Mutations in a nanobody designed against an ArsR/SmtB family transcription factor from Rhizobium rhizogenes

Target sequence: MIENDIFRALADPTRRAIFEKLAAGSTNASALREGMEISQPAMSQHLSALRSAGLIKDERQGRFVNYEVDPDGLALIAQWLAKYRAYWPARIDALKLLLKDMDQ

Starting nanobody sequence: QVQLVESGGGLVQPGGSLRLSCAASGFAFLLFDVNWYRQVPGQGLEWVTSIDVVGITKYADSVKGRFTVSRDNPKSTVSLQMNSLKPEDTGVYYCMAIGFLTGEIKHWGQGTQVTVSS

This is the structural model for those sequences.
Amino acid sequence: MIENDIFRALADPTRRAIFEKLAAGSTNASALREGMEISQPAMSQHLSALRSAGLIKDERQGRFVNYEVDPDGLALIAQWLAKYRAYWPARIDALKLLLKDMDQ
Amino acid sequence: QVQLVESGGGLVQPGGSLRLSCAASGFAFLLFDVNWYRQVPGQGLEWVTSIDVVGITKYADSVKGRFTVSRDNPKSTVSLQMNSLKPEDTGVYYCMAIGFLTGEIKHWGQGTQVTVSS
């Protein structure tokens, strides 16, 4: 069950923000750090954790590395969202609020 | 490269119908809630409807029973079926995608004109 790996990786509010930025468009580590107050080593550790959970993948473009959402990881999130709706349709709003509270 | 493009606007008589479409590209659409807003002449931007990542819909009281929003994640599209149109529905309709995980990332379309007039 890799659902647990995904949630473990997304428990960190910084990793959730990084993942959503990549969901909004692929980019490199320097562009991700713009507007975030984290060091390059911390960003590297976050990206490694997201990649290890199967949520993102890297793509080498010459000397540069771009990151993007991994379609396989995205499909697992989609399956989990569909399962959650099937069992607890009224609870999805509560889940969204819980995720926002994890930022604190 | 990120795009949201609305289409389907036009001129229609009162009581008529229109179907708007919002086509997304360049981002992981299934992780975004989608909202429709409209800019009514002489008024501010008004929220019309939403559909979240799992397909739960909400509607403004002024459009309930007349408008239906749906999404097709494989095609990365949202549709807004507008029935029983009234002159007060006239405006520019925008789709807006907002990231479900943080609620902080927003993508806006350019808008499509809907005119309800005899």
């Amino acid at each position: 069950m890799i659902e647990n790996d995904i949630f473990r990786a997304l428990a960190d509010p910084t990793r959730r923000a990084i993942f959503e930025k990549l969901a909004a468009g692929s980019t490199n580590a320097s562009a991700l750090r713009e507007g975030m107050e984290i060091s390059q080593p911390a960003m590297s550790q976050h990206l490694s954790a997201l990649r290890s959970a199967g949520l993102i993948k890297d793509e080498r473009q010459g000397r540069f590395v771009n990151y993007e959402v991994d379609p396989d990881g995205l499909a697992l999130i989609a399956q989990w969202l569909a399962k959650y709706r099937a069992y607890w349709p009224a609870r999805i709003d509560a889940l969204k609020l819980l995720l926002k509270d994890m930022d604190q | 490269q990120v795009q949201l493009v609305e289409s389907g606007g036009g001129l229609v008589q009162p009581g008529g119908s229109l179907r708007l479409s919002c086509a997304a590209s360049g981002f992981a659409f299934l992780l975004f809630d989608v909202n429709w807003y409209r800019q009514v002449p002489g008024q501010g931007l008004e929220w019309v409807t939403s559909i979240d990542v799992v397909g739960i819909t909400k509607y403004a009281d002024s459009v309930k029973g007349r408008f239906t929003v749906s999404r097709d994640n494989p095609k990365s599209t949202v549709s807004l079926q507008m029935n029983s149109l009234k002159p007060e529905d006239t405006g520019v309709y925008y789709c807006m995608a907002i990231g479900f995980l943080t609620g902080e990332i927003k993508h806006w379309g350019q808008g499509t004109q809907v005119t309800v007039s005899s």

The site was largely helical. Binder CDR1 lay against target F19, A23, A24, L74 and A78, while CDR3 hydrogen-bonded to target E20. CDR2 met target L81, R85 and I92, and binder D33 and D52 formed salt bridges with target K96. Residues are numbered sequentially along each chain, without an antibody scheme. All structures and binding changes were computed and scored, with nothing measured in the laboratory. Each variant was compared with its parent, the best design up to that point.

1. G55M with F100L ranked worse than the starting design. Binder G55 (CDR2) had grazed target R85, while F100 (CDR3) had rested on target K96 and hydrogen-bonded through its backbone to target E20. The variant could not be placed reliably, leaving open whether the added bulk or the lost ring mattered.

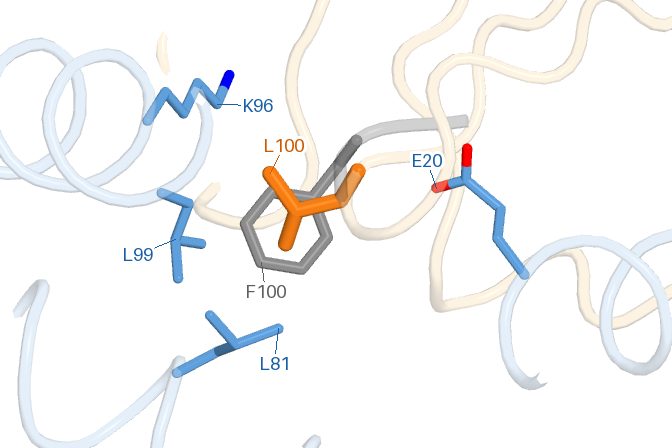
F100L near target E20, L81, K96 and L99, overlaid on the parent's pose, with the old side chain gray, the new one orange and target residues blue. Dashes in these pictures mark polar contacts in a single prediction; the text goes by what most predictions agree on, which may be fewer bonds.

2. L30I with F32D was inferior by the score. In CDR1, L30 had contacted target L74 and A78, and F32 had covered target A23 and A24. No dependable pose emerged, but a carboxylate would plausibly be a poor partner for two alanines.

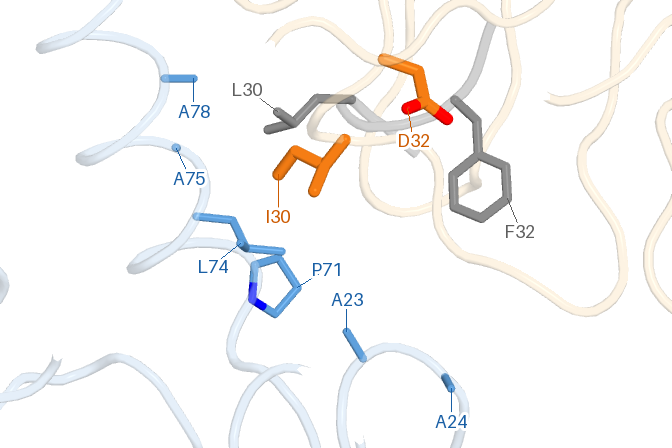
L30I and F32D near target A23, A24, L74 and A78.

3. The combination of F32V, K58G and I105G was computed to be unfavorable, and its pose was uncertain. Binder K58 (CDR2) had made no lasting contact, whereas F32 and I105 (CDR3) had both touched target A24, with I105 also reaching target E20 and K21. Shrinking both together may have removed too much contact surface.

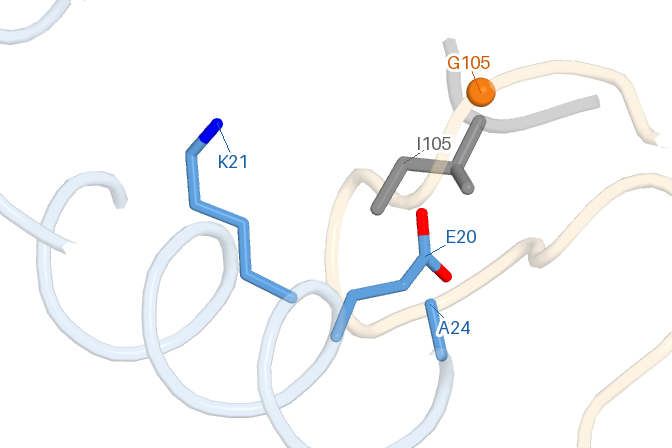
I105G near target E20, K21 and A24, overlaid on the parent's pose.

4. F27S, L30D and H107D together ranked worse, with no clear binding mode. Binder F27 (CDR1) had lain against target A24, which H107 (CDR3) only brushed. Placing a charge where L30 had met nonpolar target L74 and A78 was a possible cause, though it was not isolated.

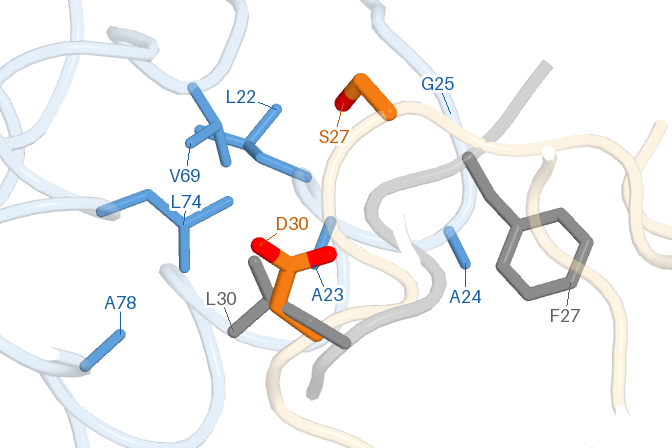
F27S and L30D near target A23, A24, L74 and A78.

5. G55E with G99Y was inferior by the score. These binder glycines had been marginally in contact with target R85 and E20, respectively. A tyrosine might have crowded CDR3 or altered its backbone, but the model offered no trustworthy pose in which to check.

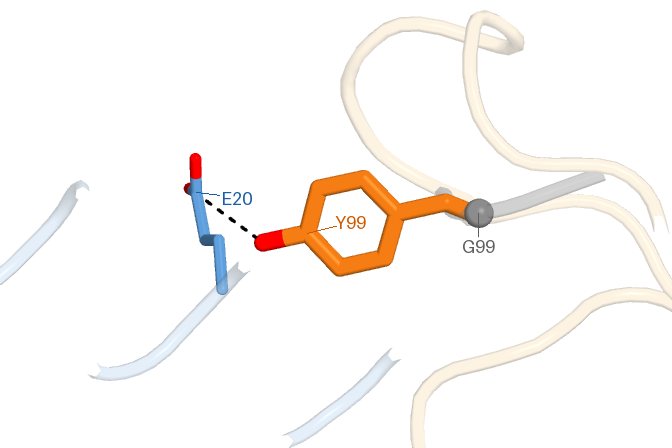
G99Y near target E20.

6. F27L with F100Y was computed to be unfavorable. The mutations removed the ring beside target A24 and added a hydroxyl to the ring on target K96. The variant's position was unresolved, and the old contacts did not explain why such modest changes were costly.

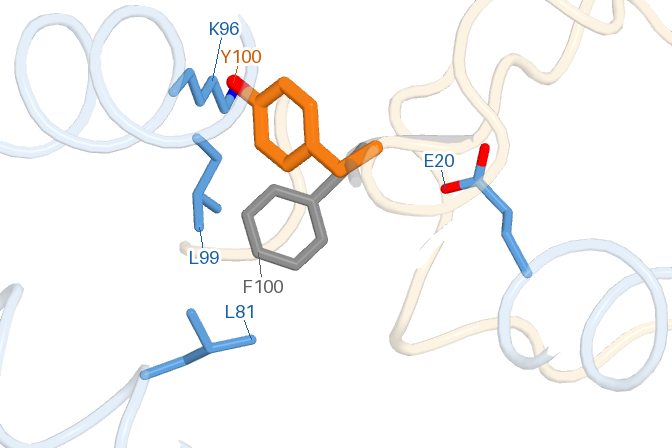
F100Y near target E20, L81, K96 and L99, overlaid on the parent's pose.

7. V54F with G55E ranked better and became the parent. In CDR2, V54 had contacted target L81, R85 and I92, with a backbone hydrogen bond to R85. F54 instead lay against target W80, L81 and I92, a hydrophobic surface suited to a larger ring. Where glycine had hardly reached target R85, E55 packed against it and formed a salt bridge. Either mutation could have helped, and the result pointed to G99Y as the likelier problem in variant 5.

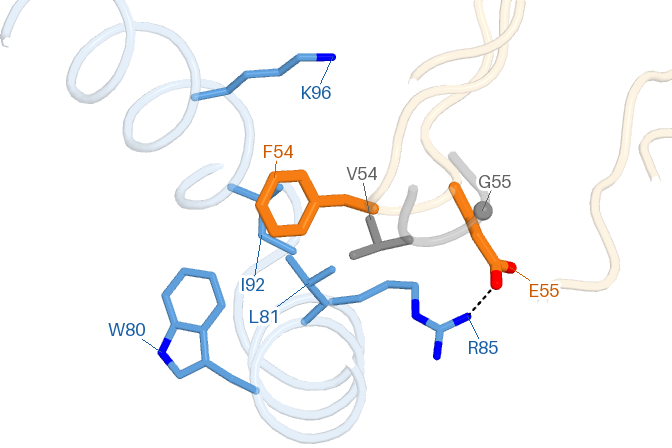
V54F and G55E near target W80, L81, R85, I92 and K96.

8. For F32D with T102S, the computed change was strongly unfavorable, and no reliable pose remained. Binder T102 (CDR3) had contacted target A17 and E20, hydrogen-bonding to E20 through both backbone and side chain. Serine retained the hydroxyl but lacked the methyl group. F32D, shared with variant 2, again put a charge in place of the ring on target A23 and A24.

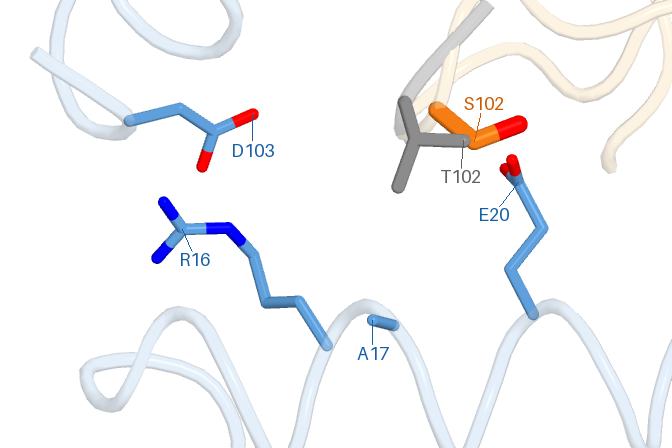
T102S near target R16, A17, E20 and D103, overlaid on the parent's pose.

9. A28Q, G99N and F100Y together ranked far worse. Binder A28 (CDR1) had fitted against target A23 and L74, with a backbone-to-backbone hydrogen bond to A23, so glutamine may have been too large. The other mutations altered the CDR3 stretch beside target E20, where F100 now also touched target L99. The new contacts could not be determined.

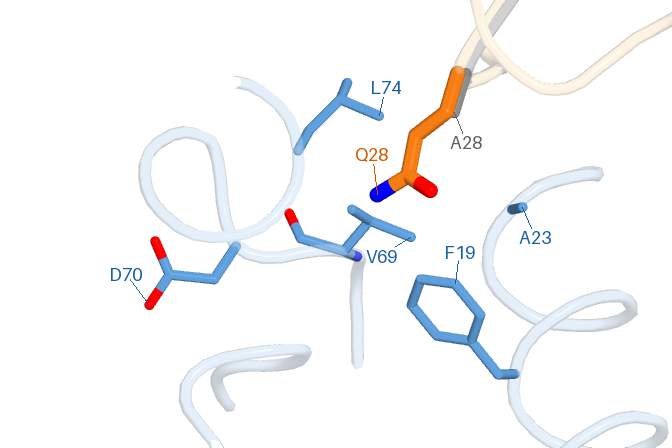
A28Q near target F19, A23 and L74, overlaid on the parent's pose.

10. The variant carrying L30F, L101F and I105V was markedly inferior by the score and lacked a credible pose. Binder L101 (CDR3) had contacted target F19 and E20 and made a backbone hydrogen bond to E20. Rings here and at position 30, facing target L74 and A78, may have overfilled spaces that suited leucine. I105V also shortened the side chain beside target K21.

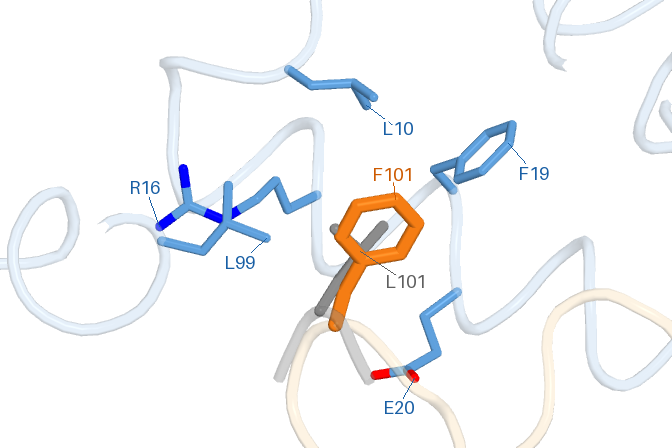
L101F near target L10, R16, F19, E20 and L99.

11. F32Y with V53M ranked far worse. Binder V53 (CDR2) had rested on target L81, and F32 on target A23 and A24. Both replacements were larger, and the alanine side chains offered no partner for a hydroxyl, but with the pose in doubt neither explanation could be checked.

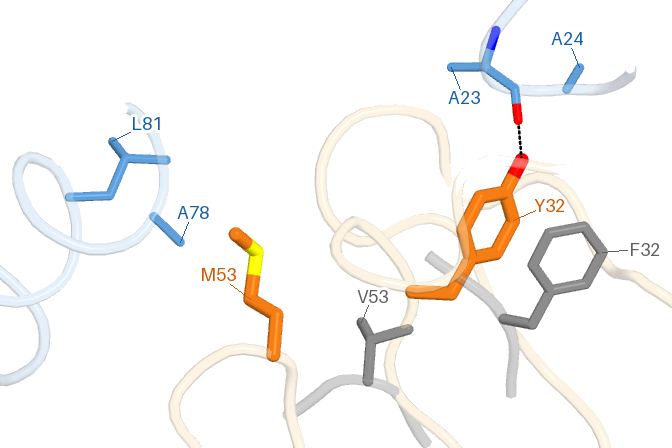
F32Y and V53M near target A23, A24, A78 and L81.

12. F27W, F32Y and H107L were computed to be highly unfavorable in combination, giving no settled pose. All three binder positions had bordered target A24, where two enlarged rings may have competed for room. F32Y recurred from variant 11, but was never tested alone.

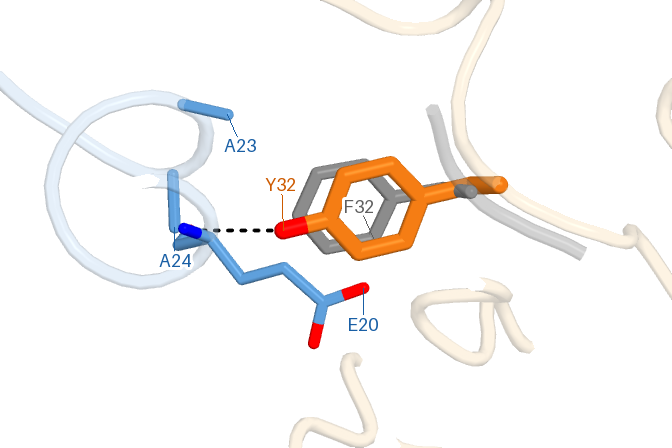
F32Y near target E20, A23 and A24.

13. F27L with I105N ranked far better and was carried forward. L27 only skimmed target A23 and A24, whereas F27 had packed against A24. N105 exchanged isoleucine's contacts with target E20, K21 and A24 for a hydrogen bond to the E20 backbone. Elsewhere, binder V2 in the framework met target A24 and binder L101 reached target R16, while binder F32 lost its contacts with both alanines. Since F27L had also appeared in the lower-ranked variant 6, the new hydrogen bond was an attractive explanation, although the partner mutation and the parent both differed.

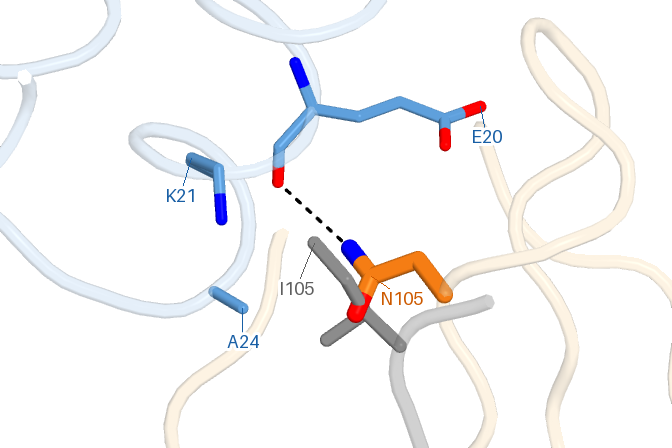
I105N near target E20, K21 and A24.

14. E55D, I56R and E104R together were superior by the score and formed the next parent. The shorter D55 kept the salt bridge to target R85 but no longer packed against it, a contact that binder F54 gained. Neither I56 (CDR2) nor E104 (CDR3) had engaged the target steadily. R56 lay on target I92 and paired with target D93, despite the nearby positive charge of target K96, while R104 paired with target D103. The two added salt bridges plausibly contributed to the predicted gain.

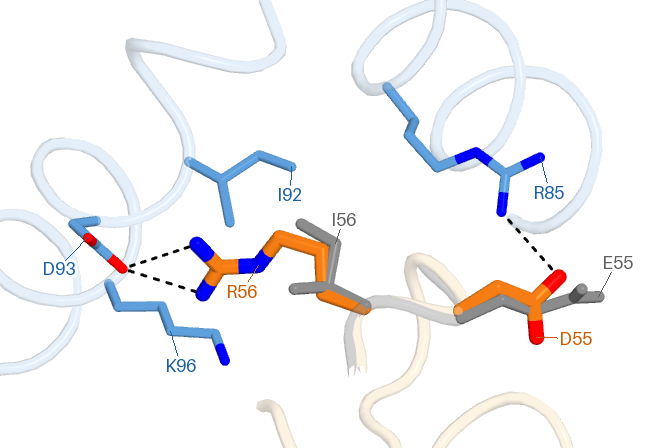
I56R and E55D near target R85, I92, D93 and K96, with the parent overlaid on the variant's pose.

15. With L30I and F100L, the design ranked far worse. I30 still contacted target L74 and A78. L100 kept the backbone hydrogen bond to target E20 and the contact with target K96, but no longer reached target L99. Binder L31, V53 and F54 also lost contact with target I77, L81 and Y84, respectively. Small changes in shape thus seemed to loosen packing across the interface, though neither mutation could be singled out.

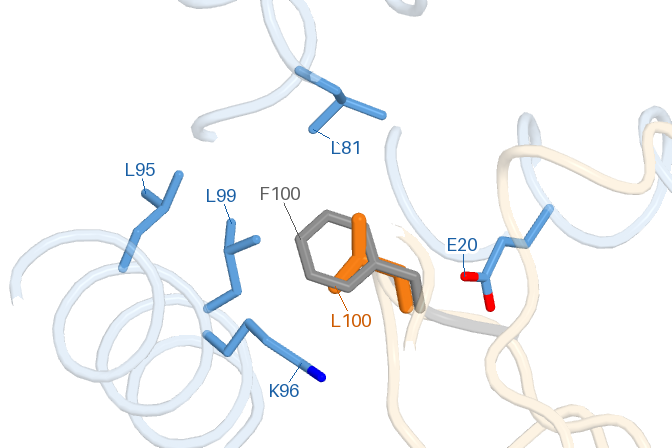
F100L near target E20, L81, L95, K96 and L99.

16. L31P, D52E and L101R together were greatly inferior by the score, and the pose became indeterminate. Binder L31 (CDR1) had contacted target F19, L74 and I77, and proline may have distorted that loop. D52E lengthened the CDR2 side chain paired with target K96. L101R put a positive charge where leucine had met target R16, F19 and E20, possibly clashing with R16 despite the acidic E20.

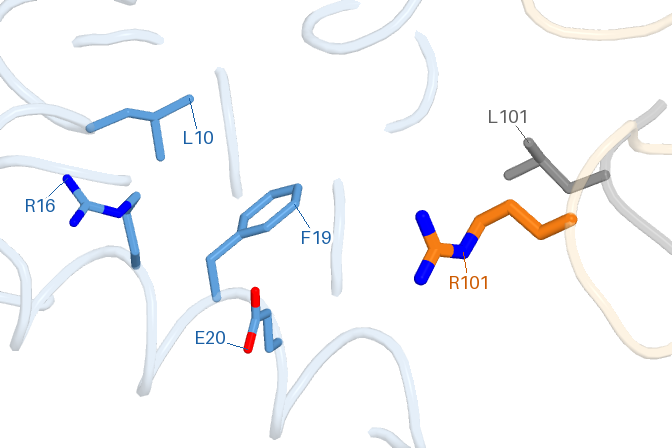
L101R near target L10, R16, F19 and E20.

The best design overall was variant 14, which carried F27L, V54F, G55D, I56R, E104R and I105N. It ranked far better than the starting design, and its predicted interface was of moderate confidence.

Final nanobody sequence: QVQLVESGGGLVQPGGSLRLSCAASGLAFLLFDVNWYRQVPGQGLEWVTSIDVFDRTKYADSVKGRFTVSRDNPKSTVSLQMNSLKPEDTGVYYCMAIGFLTGRNKHWGQGTQVTVSS

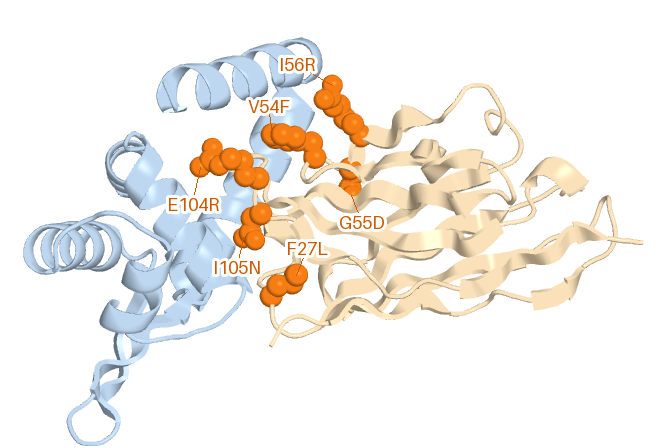
The final complex, with the target pale blue, the binder pale orange and side chains that differ from the start as orange spheres.

Because mutations were always combined, preferences at single positions remained inferences. The predictions favored a closely fitted nonpolar CDR1, with a small binder residue at 28 against target A23 and leucines at 30 and 31 on the surface formed by target F19, L74, I77 and A78. In CDR2, they favored an aromatic residue at 54 among target L81, Y84 and I92, acids at 52 and 55 for target K96 and R85, and arginine at 56 for target D93. In CDR3, binder F100, L101, T102 and N105 surrounded target E20 with hydrogen bonds, F100 reached target L99, and R104 complemented target D103.

The predictions argued against charges facing the nonpolar patches and against added bulk at binder positions 28, 30, 99 and 101. Every variant that replaced binder L30, F32 or F100 ranked lower, even with a similar side chain, although F32 touched only target A23 in the final model.